A glutamine in a loop of the target, just beyond the end of a helix, offered a binder both a side chain to lean on and backbone groups to hydrogen-bond with. Around it lay a polar surface rich in glutamates and lysines. The target was the bacillithiol system redox-active protein YtxJ from Flavobacteriaceae, or possibly one domain of it, and the binder was a nanobody.

Target sequence: MGVFGNMFKKSSGQKKEEVKQNNINWIPLKTVDQIKAVTKRSHNKPVGIFKHSTRCAISKTVIKNFDQGFPKELNEKIDIFYIDLLNYRDVSNEVGYEYQVLHQSPQFLLINKGEAVLHASHYDITQIDLEKILK

Starting nanobody: QVQLVESGGALVQPGGSLRLSCAASGRTSSIYTMRWYRQAPGKEREWVAYIWSRTGSTLYEDSVKGRFTISRDDARNTVYLQMNSLKPEDTAVYYCAAKARIDGEELKYWGQGTQVTVSS

Folding the sequences together gives this model.
């Protein structure tokens, strides 16, 4: 522990005191127009889409484990978006239509060159070896 | 189950315009997106423009945005690529592709291609 006094006397707004649980640079996906941007980006760099239900305990566990197992270096090789399924059902439905992947919750899709090249749901999401796939 | 035939490729001068057509036949109601790709000599095939059947939404590769327009005529099952302000780097074989869902399977269909040459 580096700077003890700074950590206890105030909220840890300081960079060295904050324990970051987010390994993934998550990008929120909130509009149907953003889906076109995902498709376009996927021609230059693979794109991930994570469908997450904020009130489902299984979804919370899966997204946490997926993030914790994600090597931070991969943020340079893949952009990962998330959809809050509780508030953005229309966006989730349009993702299903755009990439022709039947909706599941939670779900991860890997988009490359305008196509879903893999998808996984529920527990299977944590078994994806992104490092091997993206090498 | 889906057949695509492109037409309209030609030799044109820089700055000129050209309209490509892609006529679809067969199980065309199963098509959910129509796409244009191109392949220049010695290069990989690359995307140009997408159009989605349900919404009519379009998407363009950056080098053609503002110059090319993809559109469709549902009555004729035909998709068009209007190409304006043509440049020598637009020289390529242009391919139409369709993606369809048939009997629960996602299938991709290609046309035979049409040659566009932009040269002075």
């Amino acid at each position: 522990m580096g700077v003890f006094g700074n950590m206890f006397k105030k909220s840890s707004g300081q960079k060295k005191e904050e324990v970051k649980q987010n390994n993934i640079n998550w990008i929120p996906l909130k509009t149907v127009d953003q889906i076109k941007a995902v498709t376009k980006r996927s021609h230059n760099k693979p794109v991930g889409i994570f469908k997450h239900s904020t009130r489902c305990a299984i979804s919370k566990t899966v997204i946490k484990n997926f993030d914790q197992g994600f090597p931070k270096e991969l943020n340079e090789k893949i952009d990962i978006f998330y959809i809050d399924l509780l508030n953005y059902r229309d966006v989730s439905n349009e993702v299903g239509y755009e990439y022709q992947v039947l909706h599941q919750s939670p779900q991860f899709l890997l988009i490359n060159k305008g196509e879903a090249v893999l998808h996984a749901s529920h527990y299977d999401i944590t078994q994806i070896d992104l490092e091997k796939i993206l090498k | 189950q889906v057949q695509l035939v492109e037409s309209g490729g030609a030799l044109v001068q820089p700055g000129g315009s050209l309209r490509l057509s892609c006529a679809a036949s067969g199980r065309t109601s199963s098509i959910y997106t129509m796409r244009w790709y191109r392949q220049a000599p010695g290069k990989e095939r690359e995307w140009v423009a997408y159009i989605w059947s349900r919404t009519g939404s379009t998407l363009y590769e950056d080098s053609v945005k503002g110059r090319f327009t993809i559109s469709r005529d549902d009555a004729r099952n035909t998709v068009y690529l209007q190409m304006n302000s043509l440049k020598p780097e637009d020289t390529a074989v242009y391919y139409c592709a369709a993606k369809a869902r048939i009997d629960g399977e996602e299938l991709k269909y290609w046309g035979q291609g049409t040659q566009v040459t932009v040269s002075s």

Residues are numbered sequentially along each chain, without an antibody scheme. Of the nanobody's binding loops, CDR1 and CDR3 met that glutamine, Gln100, and CDR3 also reached target Glu115 on a strand. CDR2 and nearby framework residues lay against the target's helices, around Lys36 to His43 and Glu94 to Glu98.

All structures and binding effects described here came from computational prediction, not from experiments. Each mutant was made from, and compared with, the best design up to that point, called the reference.

## Mutant 1: position 59

The first mutant had aspartate in place of Leu59, a CDR2 residue that rested against target Thr39 and Lys40. The predicted effect on affinity was strongly detrimental, and the starting design remained the reference.

The mutant could not be placed reliably on the target. A nearby lysine can make an acid look attractive, but leucine probably covered the nonpolar parts of the threonine and lysine, a job that suits a short, charged side chain poorly.

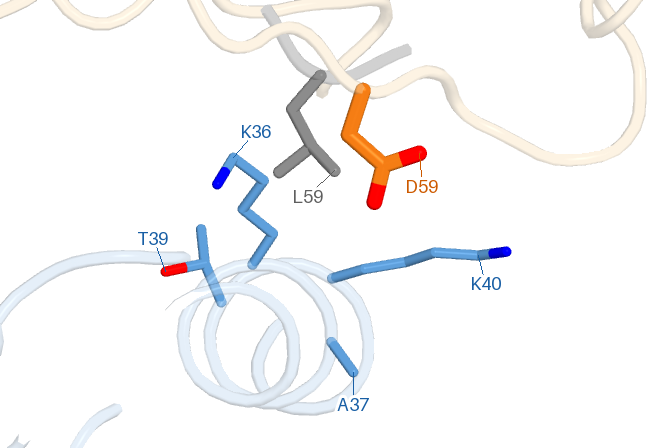
Aspartate in place of binder Leu59 near target Thr39 and Lys40, with the old side chain gray, the new one orange and target residues blue. These views use one predicted model apiece and draw its polar contacts as dashes; some don't hold up in repeat predictions, and the text doesn't count them.

## Mutant 2: position 106

Next came lysine in place of Glu106 in CDR3, where the glutamate only grazed target Tyr99 and Gln100. With this replacement, the modelled complex seemed more tightly bound, and the mutant became the reference.

The lysine lay against target Gln100 and hydrogen-bonded to the backbone of Tyr99. Backbone carbonyls need a hydrogen-bond donor, which lysine supplies and glutamate does not, and this probably helped.

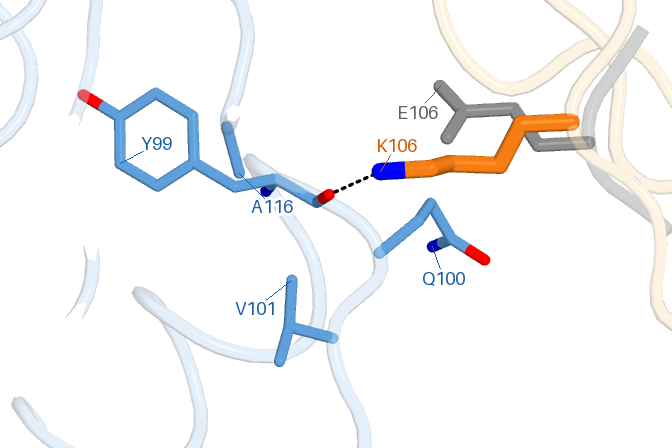
Lysine in place of binder Glu106, with target Tyr99, Gln100, Val101 and Ala116.

## Mutant 3: position 101

This mutant carried tyrosine in place of Arg101. The CDR3 arginine had lain along target Gln100, hydrogen-bonding to both its backbone and its side chain. The replacement was predicted to leave the nanobody binding less tightly, and it was dropped.

Tyrosine hardly reached the glutamine, and a salt bridge between binder Arg35 and target Glu115 also disappeared. A rigid ring apparently could not reproduce the bonds made by arginine's flexible, donor-rich side chain.

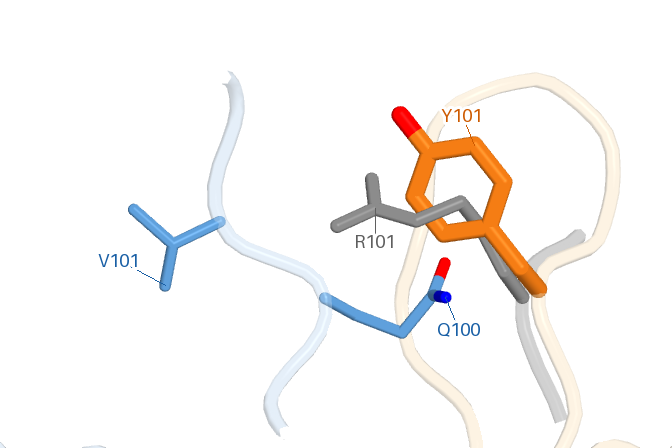
Tyrosine in place of binder Arg101, with target Gln100 and Val101.

## Mutant 4: position 57

Threonine was tried in place of Ser57, a CDR2 residue that only brushed target Lys36. Incorporating it was not expected to alter affinity appreciably, so the reference kept its serine.

Threonine settled against that lysine, and binder Trp52 gained contact with target Tyr97. The added contacts brought no evident benefit, a reminder that touching more of a target need not improve a design.

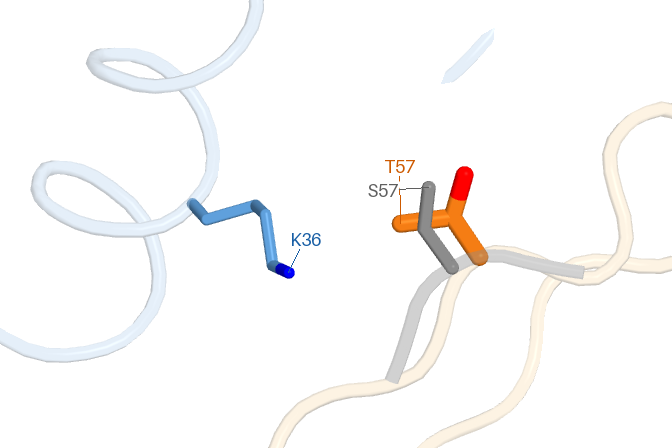
Threonine in place of binder Ser57, beside target Lys36.

## Mutant 5: positions 33 and 106

Serine in place of Thr33 came together with arginine in place of Lys106. The CDR1 threonine had no consistent target contact, while the lysine touched target Gln100 and bonded to the Tyr99 backbone. With both replacements present, predicted binding rose, and both passed into the reference.

Ser33 likewise found no lasting partner. Arg106 stayed against target Gln100 but bonded to the backbone of target Ala116, and binder Trp52 gained contact with target Lys36. Arginine may have helped by spanning loop and strand, but neither replacement was tested alone, so the credit could not be assigned.

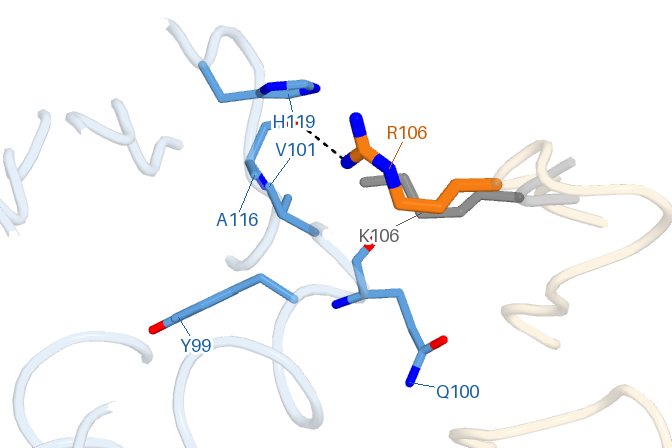
Arginine in place of binder Lys106, with target Tyr99, Gln100, Ala116 and His119.

## Mutant 6: position 35

Here the nanobody had glutamine in place of Arg35, a CDR1 residue that hydrogen-bonded to the backbone of target Gly114. The computed effect on affinity was detrimental, and arginine stayed.

Glutamine made no stable contact, probably because it was too short. Binder Lys99 took over the bond to the glycine and gave up its salt bridge with target Glu115. Binder Lys65 also no longer sat near the like-charged target Lys40, but any relief was evidently insufficient.

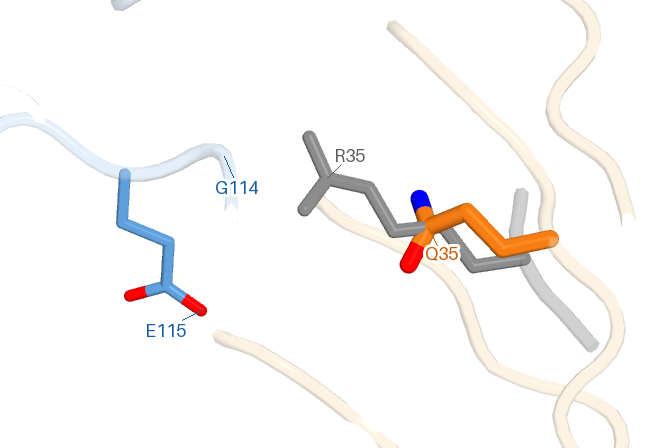
Glutamine in place of binder Arg35, with target Gly114 and Glu115.

## Mutant 7: position 99

The next replacement was leucine in place of Lys99, a CDR3 residue that pressed against target Glu115 and formed a salt bridge with it. With leucine, the predicted complex seemed more tightly bound, and this mutant became the reference.

Leucine kept the packing without the charge, while binder Arg106 closed against target Ala116 and binder Lys108 against target Glu115. Because Lys108 already offered that glutamate a positive partner, the lysine at 99 may have cost more to strip of water than its salt bridge repaid.

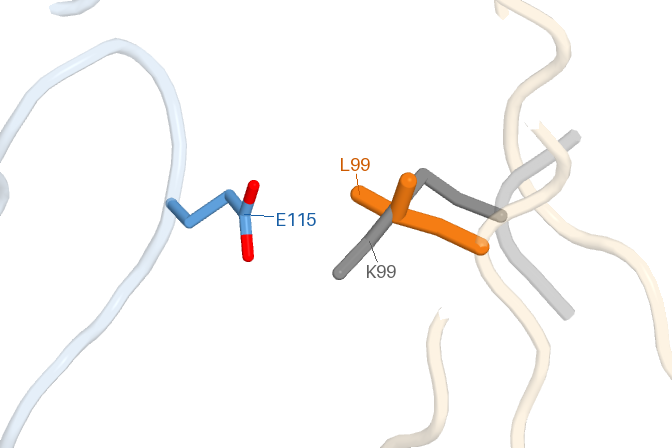
Leucine in place of binder Lys99, beside target Glu115.

## Mutant 8: positions 35 and 54

This mutant combined histidine in place of Arg35 with isoleucine in place of Arg54. The first arginine bonded to the target's Gly114 backbone; the second, in CDR2, formed a salt bridge with target Glu94 and lay against Tyr97. The pair was predicted to leave the nanobody binding far less tightly, and neither was kept.

No dependable binding arrangement emerged. Both replacements removed a long, positive side chain, plausibly breaking polar contacts in separate parts of the site, but their shares of the loss were unknown.

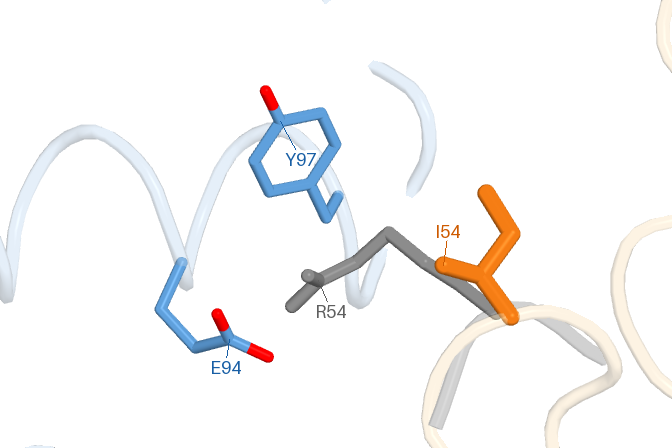
Isoleucine in place of binder Arg54, laid onto the reference's pose beside target Glu94 and Tyr97.

## Mutant 9: positions 32 and 59

Threonine in place of Tyr32 was paired with tyrosine in place of Leu59. The CDR1 tyrosine had leaned on target Gln100, and the leucine on target Thr39 and Lys40. Incorporating both was expected to reduce affinity sharply, so the reference stood.

The complex was too uncertain for its contacts to be read. Shrinking one packing residue may have left a gap, and enlarging the other may have caused crowding, but this mutant could not separate those possibilities.

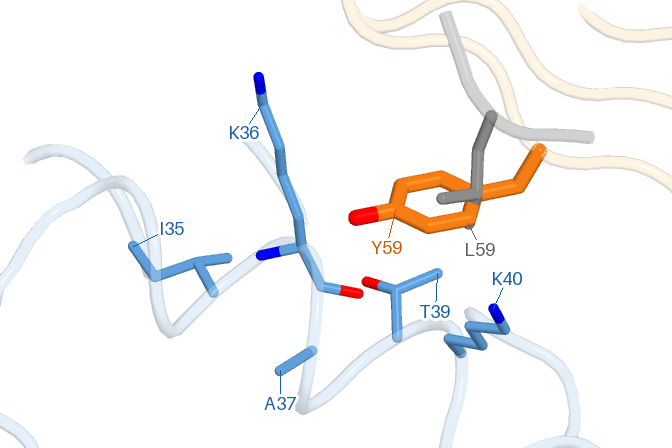
Tyrosine in place of binder Leu59, with target Lys36, Thr39 and Lys40.

## Mutant 10: positions 54 and 57

CDR2 received methionine in place of Arg54 and tryptophan in place of Ser57. The arginine had engaged target Glu94 and Tyr97, whereas the serine scarcely met target Lys36. With these replacements, modelled binding fell steeply, and both were discarded.

Methionine retained contact with target Tyr97 and made a backbone hydrogen bond to it, but the salt bridge was gone. Tryptophan spread over target Val32, Lys36, Glu94 and Glu98, and binder Thr55 met target Tyr97. Meanwhile, binder Trp52 and Arg106 lost their packing against target Lys36 and Ala116, respectively. The missing charge, the added bulk or both could have been responsible.

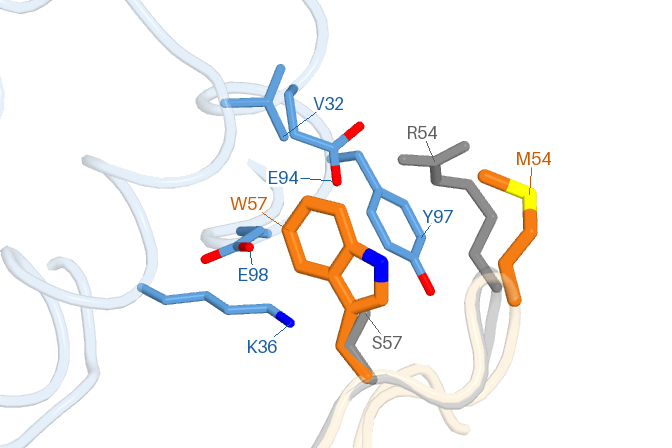
Methionine in place of binder Arg54 and tryptophan in place of Ser57, with target Val32, Lys36, Glu94, Tyr97 and Glu98.

## Mutant 11: position 54

Tyrosine in place of Arg54 changed only the partner of target Glu94 and Tyr97. The predicted effect on affinity was unfavorable, and the reference retained arginine.

The new ring still rested on target Tyr97 and hydrogen-bonded to the backbone of target Glu98. Since packing survived, the lost salt bridge with the target's Glu94 was the likeliest cause.

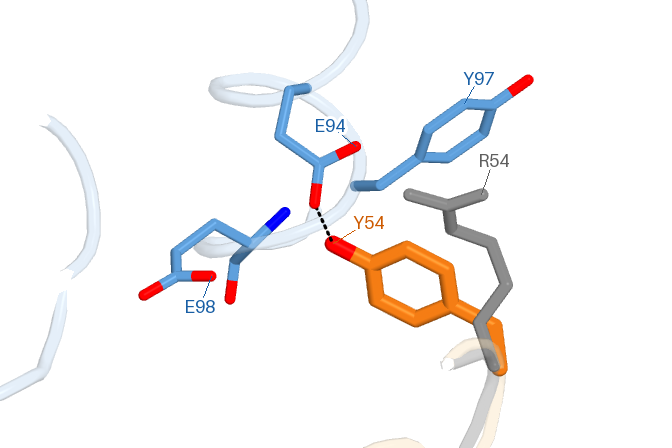
Tyrosine in place of binder Arg54, with target Glu94, Tyr97 and Glu98.

## Mutant 12: position 52

This mutant had valine in place of Trp52. The CDR2 tryptophan covered target Lys36, Thr39 and Glu98 and hydrogen-bonded to that glutamate's backbone. With valine, the computed complex seemed much more loosely bound, and the replacement was rejected.

Valine only skimmed the glutamate. Binder Thr58 gained a backbone hydrogen bond to target Lys36, while binder Arg106 lost its packing against target Ala116. Hydrophobicity alone was apparently inadequate without tryptophan's broad ring and its hydrogen-bond donor.

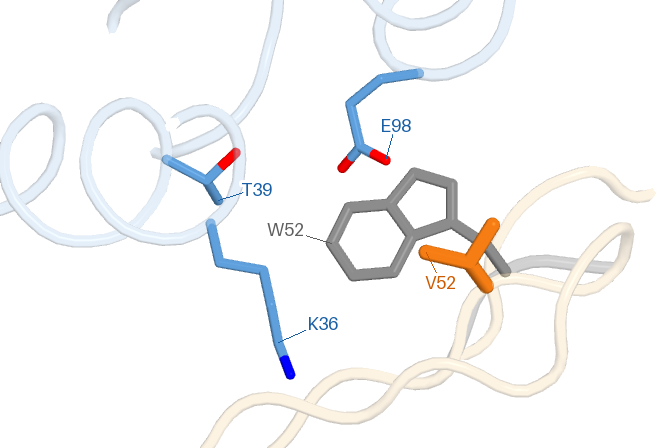
Valine in place of binder Trp52, with target Lys36, Thr39 and Glu98.

## Mutant 13: position 32

Threonine in place of Tyr32 was now tried alone, removing the ring that lay against target Gln100. According to the prediction, this left the nanobody binding far less tightly, and tyrosine was retained.

Threonine and the backbone of binder Ala100 both hydrogen-bonded to target Gln100, and binder Thr58 gained a backbone bond to target Lys36. However, binder Tyr50 lost its packing against target His43. Binder Trp52 left target Thr39 and switched its bond from the backbone of target Glu98 to the side chain. The ring at 32 may therefore have helped seat CDR2 as well.

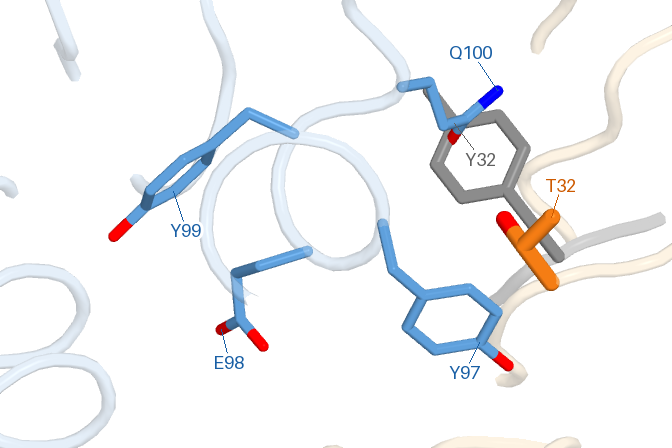
Threonine in place of binder Tyr32, with target Tyr97, Glu98, Tyr99 and Gln100.

## Mutant 14: position 35

Asparagine in place of Arg35 again altered the residue that reached the target's Gly114 backbone. With asparagine present, predicted binding fell heavily, leaving the reference unchanged.

The nanobody had no trustworthy placement on the target. Asparagine is shorter than glutamine and also uncharged, so the result was consistent with a need for arginine's reach, and perhaps its charge.

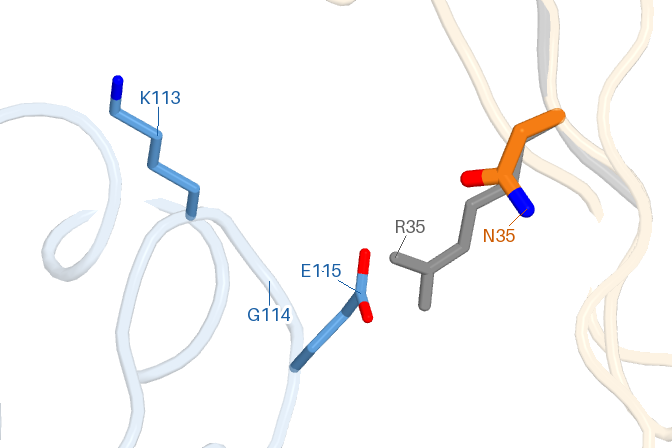
Asparagine in place of binder Arg35, laid onto the reference's pose beside target Lys113, Gly114 and Glu115.

## Mutant 15: position 106

CDR3 received asparagine in place of Arg106, which had lain against target Gln100 and Ala116 and bonded to the backbone of each. Incorporating it was expected to leave affinity about the same, and arginine stayed in the reference.

Asparagine hydrogen-bonded to the backbone of target Tyr99 and Gln100. Like lysine and arginine, it can donate hydrogen bonds, suggesting that this ability mattered more here than length or positive charge.

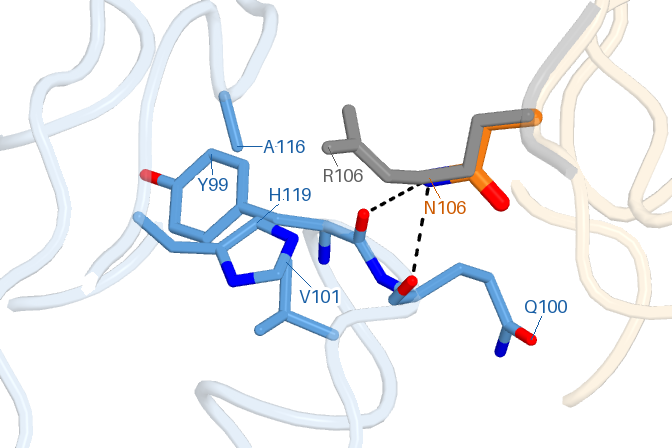
Asparagine in place of binder Arg106, with target Tyr99, Gln100 and Ala116.

## Mutant 16: position 52

Arginine in place of Trp52 exchanged the ring covering target Lys36, Thr39 and Glu98 for a long, charged chain. The modelled effect on affinity was detrimental, and tryptophan was kept.

Arginine lay against target Glu98 and formed a salt bridge with it, but no longer covered the lysine or threonine. Binder Arg106 also lost its packing against target Ala116. Holding the glutamate may explain why arginine fared less badly than valine.

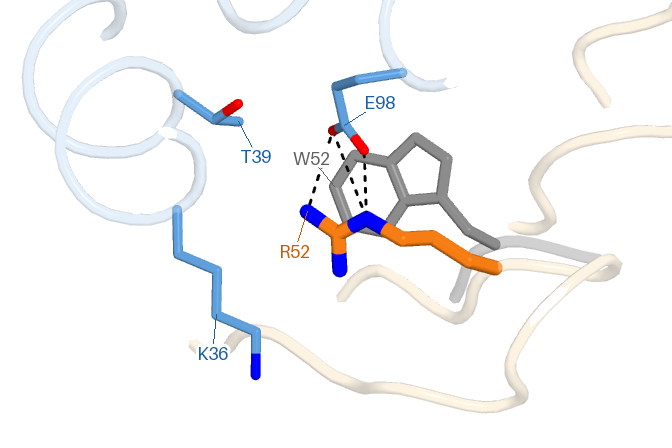
Arginine in place of binder Trp52, with target Lys36, Thr39 and Glu98.

## The resulting design

The best design overall was mutant 7, predicted to bind far better than the start and modelled with a confident interface. It carried serine in place of Thr33, leucine in place of Lys99 and arginine in place of Glu106.

Final nanobody: QVQLVESGGALVQPGGSLRLSCAASGRTSSIYSMRWYRQAPGKEREWVAYIWSRTGSTLYEDSVKGRFTISRDDARNTVYLQMNSLKPEDTAVYYCAALARIDGERLKYWGQGTQVTVSS

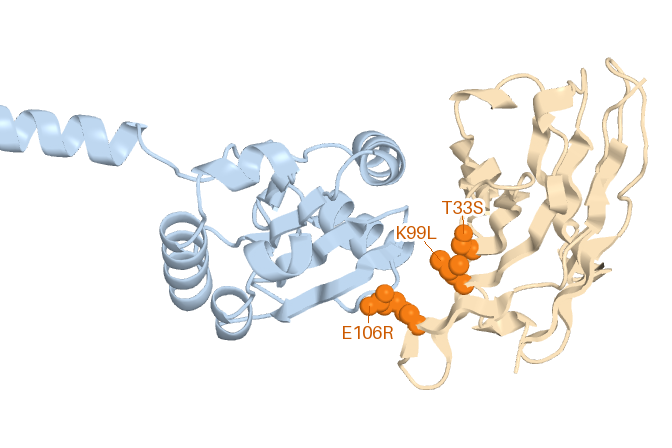
The whole final complex, with the target pale blue, the binder pale orange and the side chains that differ from the start as orange spheres.

Against the target's helices, the predictions favored a broad aromatic at binder position 52, leucine at 59, and arginine at 54 to pair with target Glu94. Binder Trp47, Tyr50 and Asp62 also contacted this region, though they were never varied.

Around target Gln100, they favored tyrosine at binder position 32, arginine at 101 and a hydrogen-bond donor at 106. Near target Gly114 and Glu115, they favored arginine at binder position 35 and leucine over lysine at 99, with the unvaried Lys108 supplying the salt bridge.

The predictions argued against acids at binder positions 59 and 106, small side chains at 32 and 52, and giving up the arginines at 35, 54 and 101. New hydrogen bonds or salt bridges did not make up for the loss of either tested aromatic ring.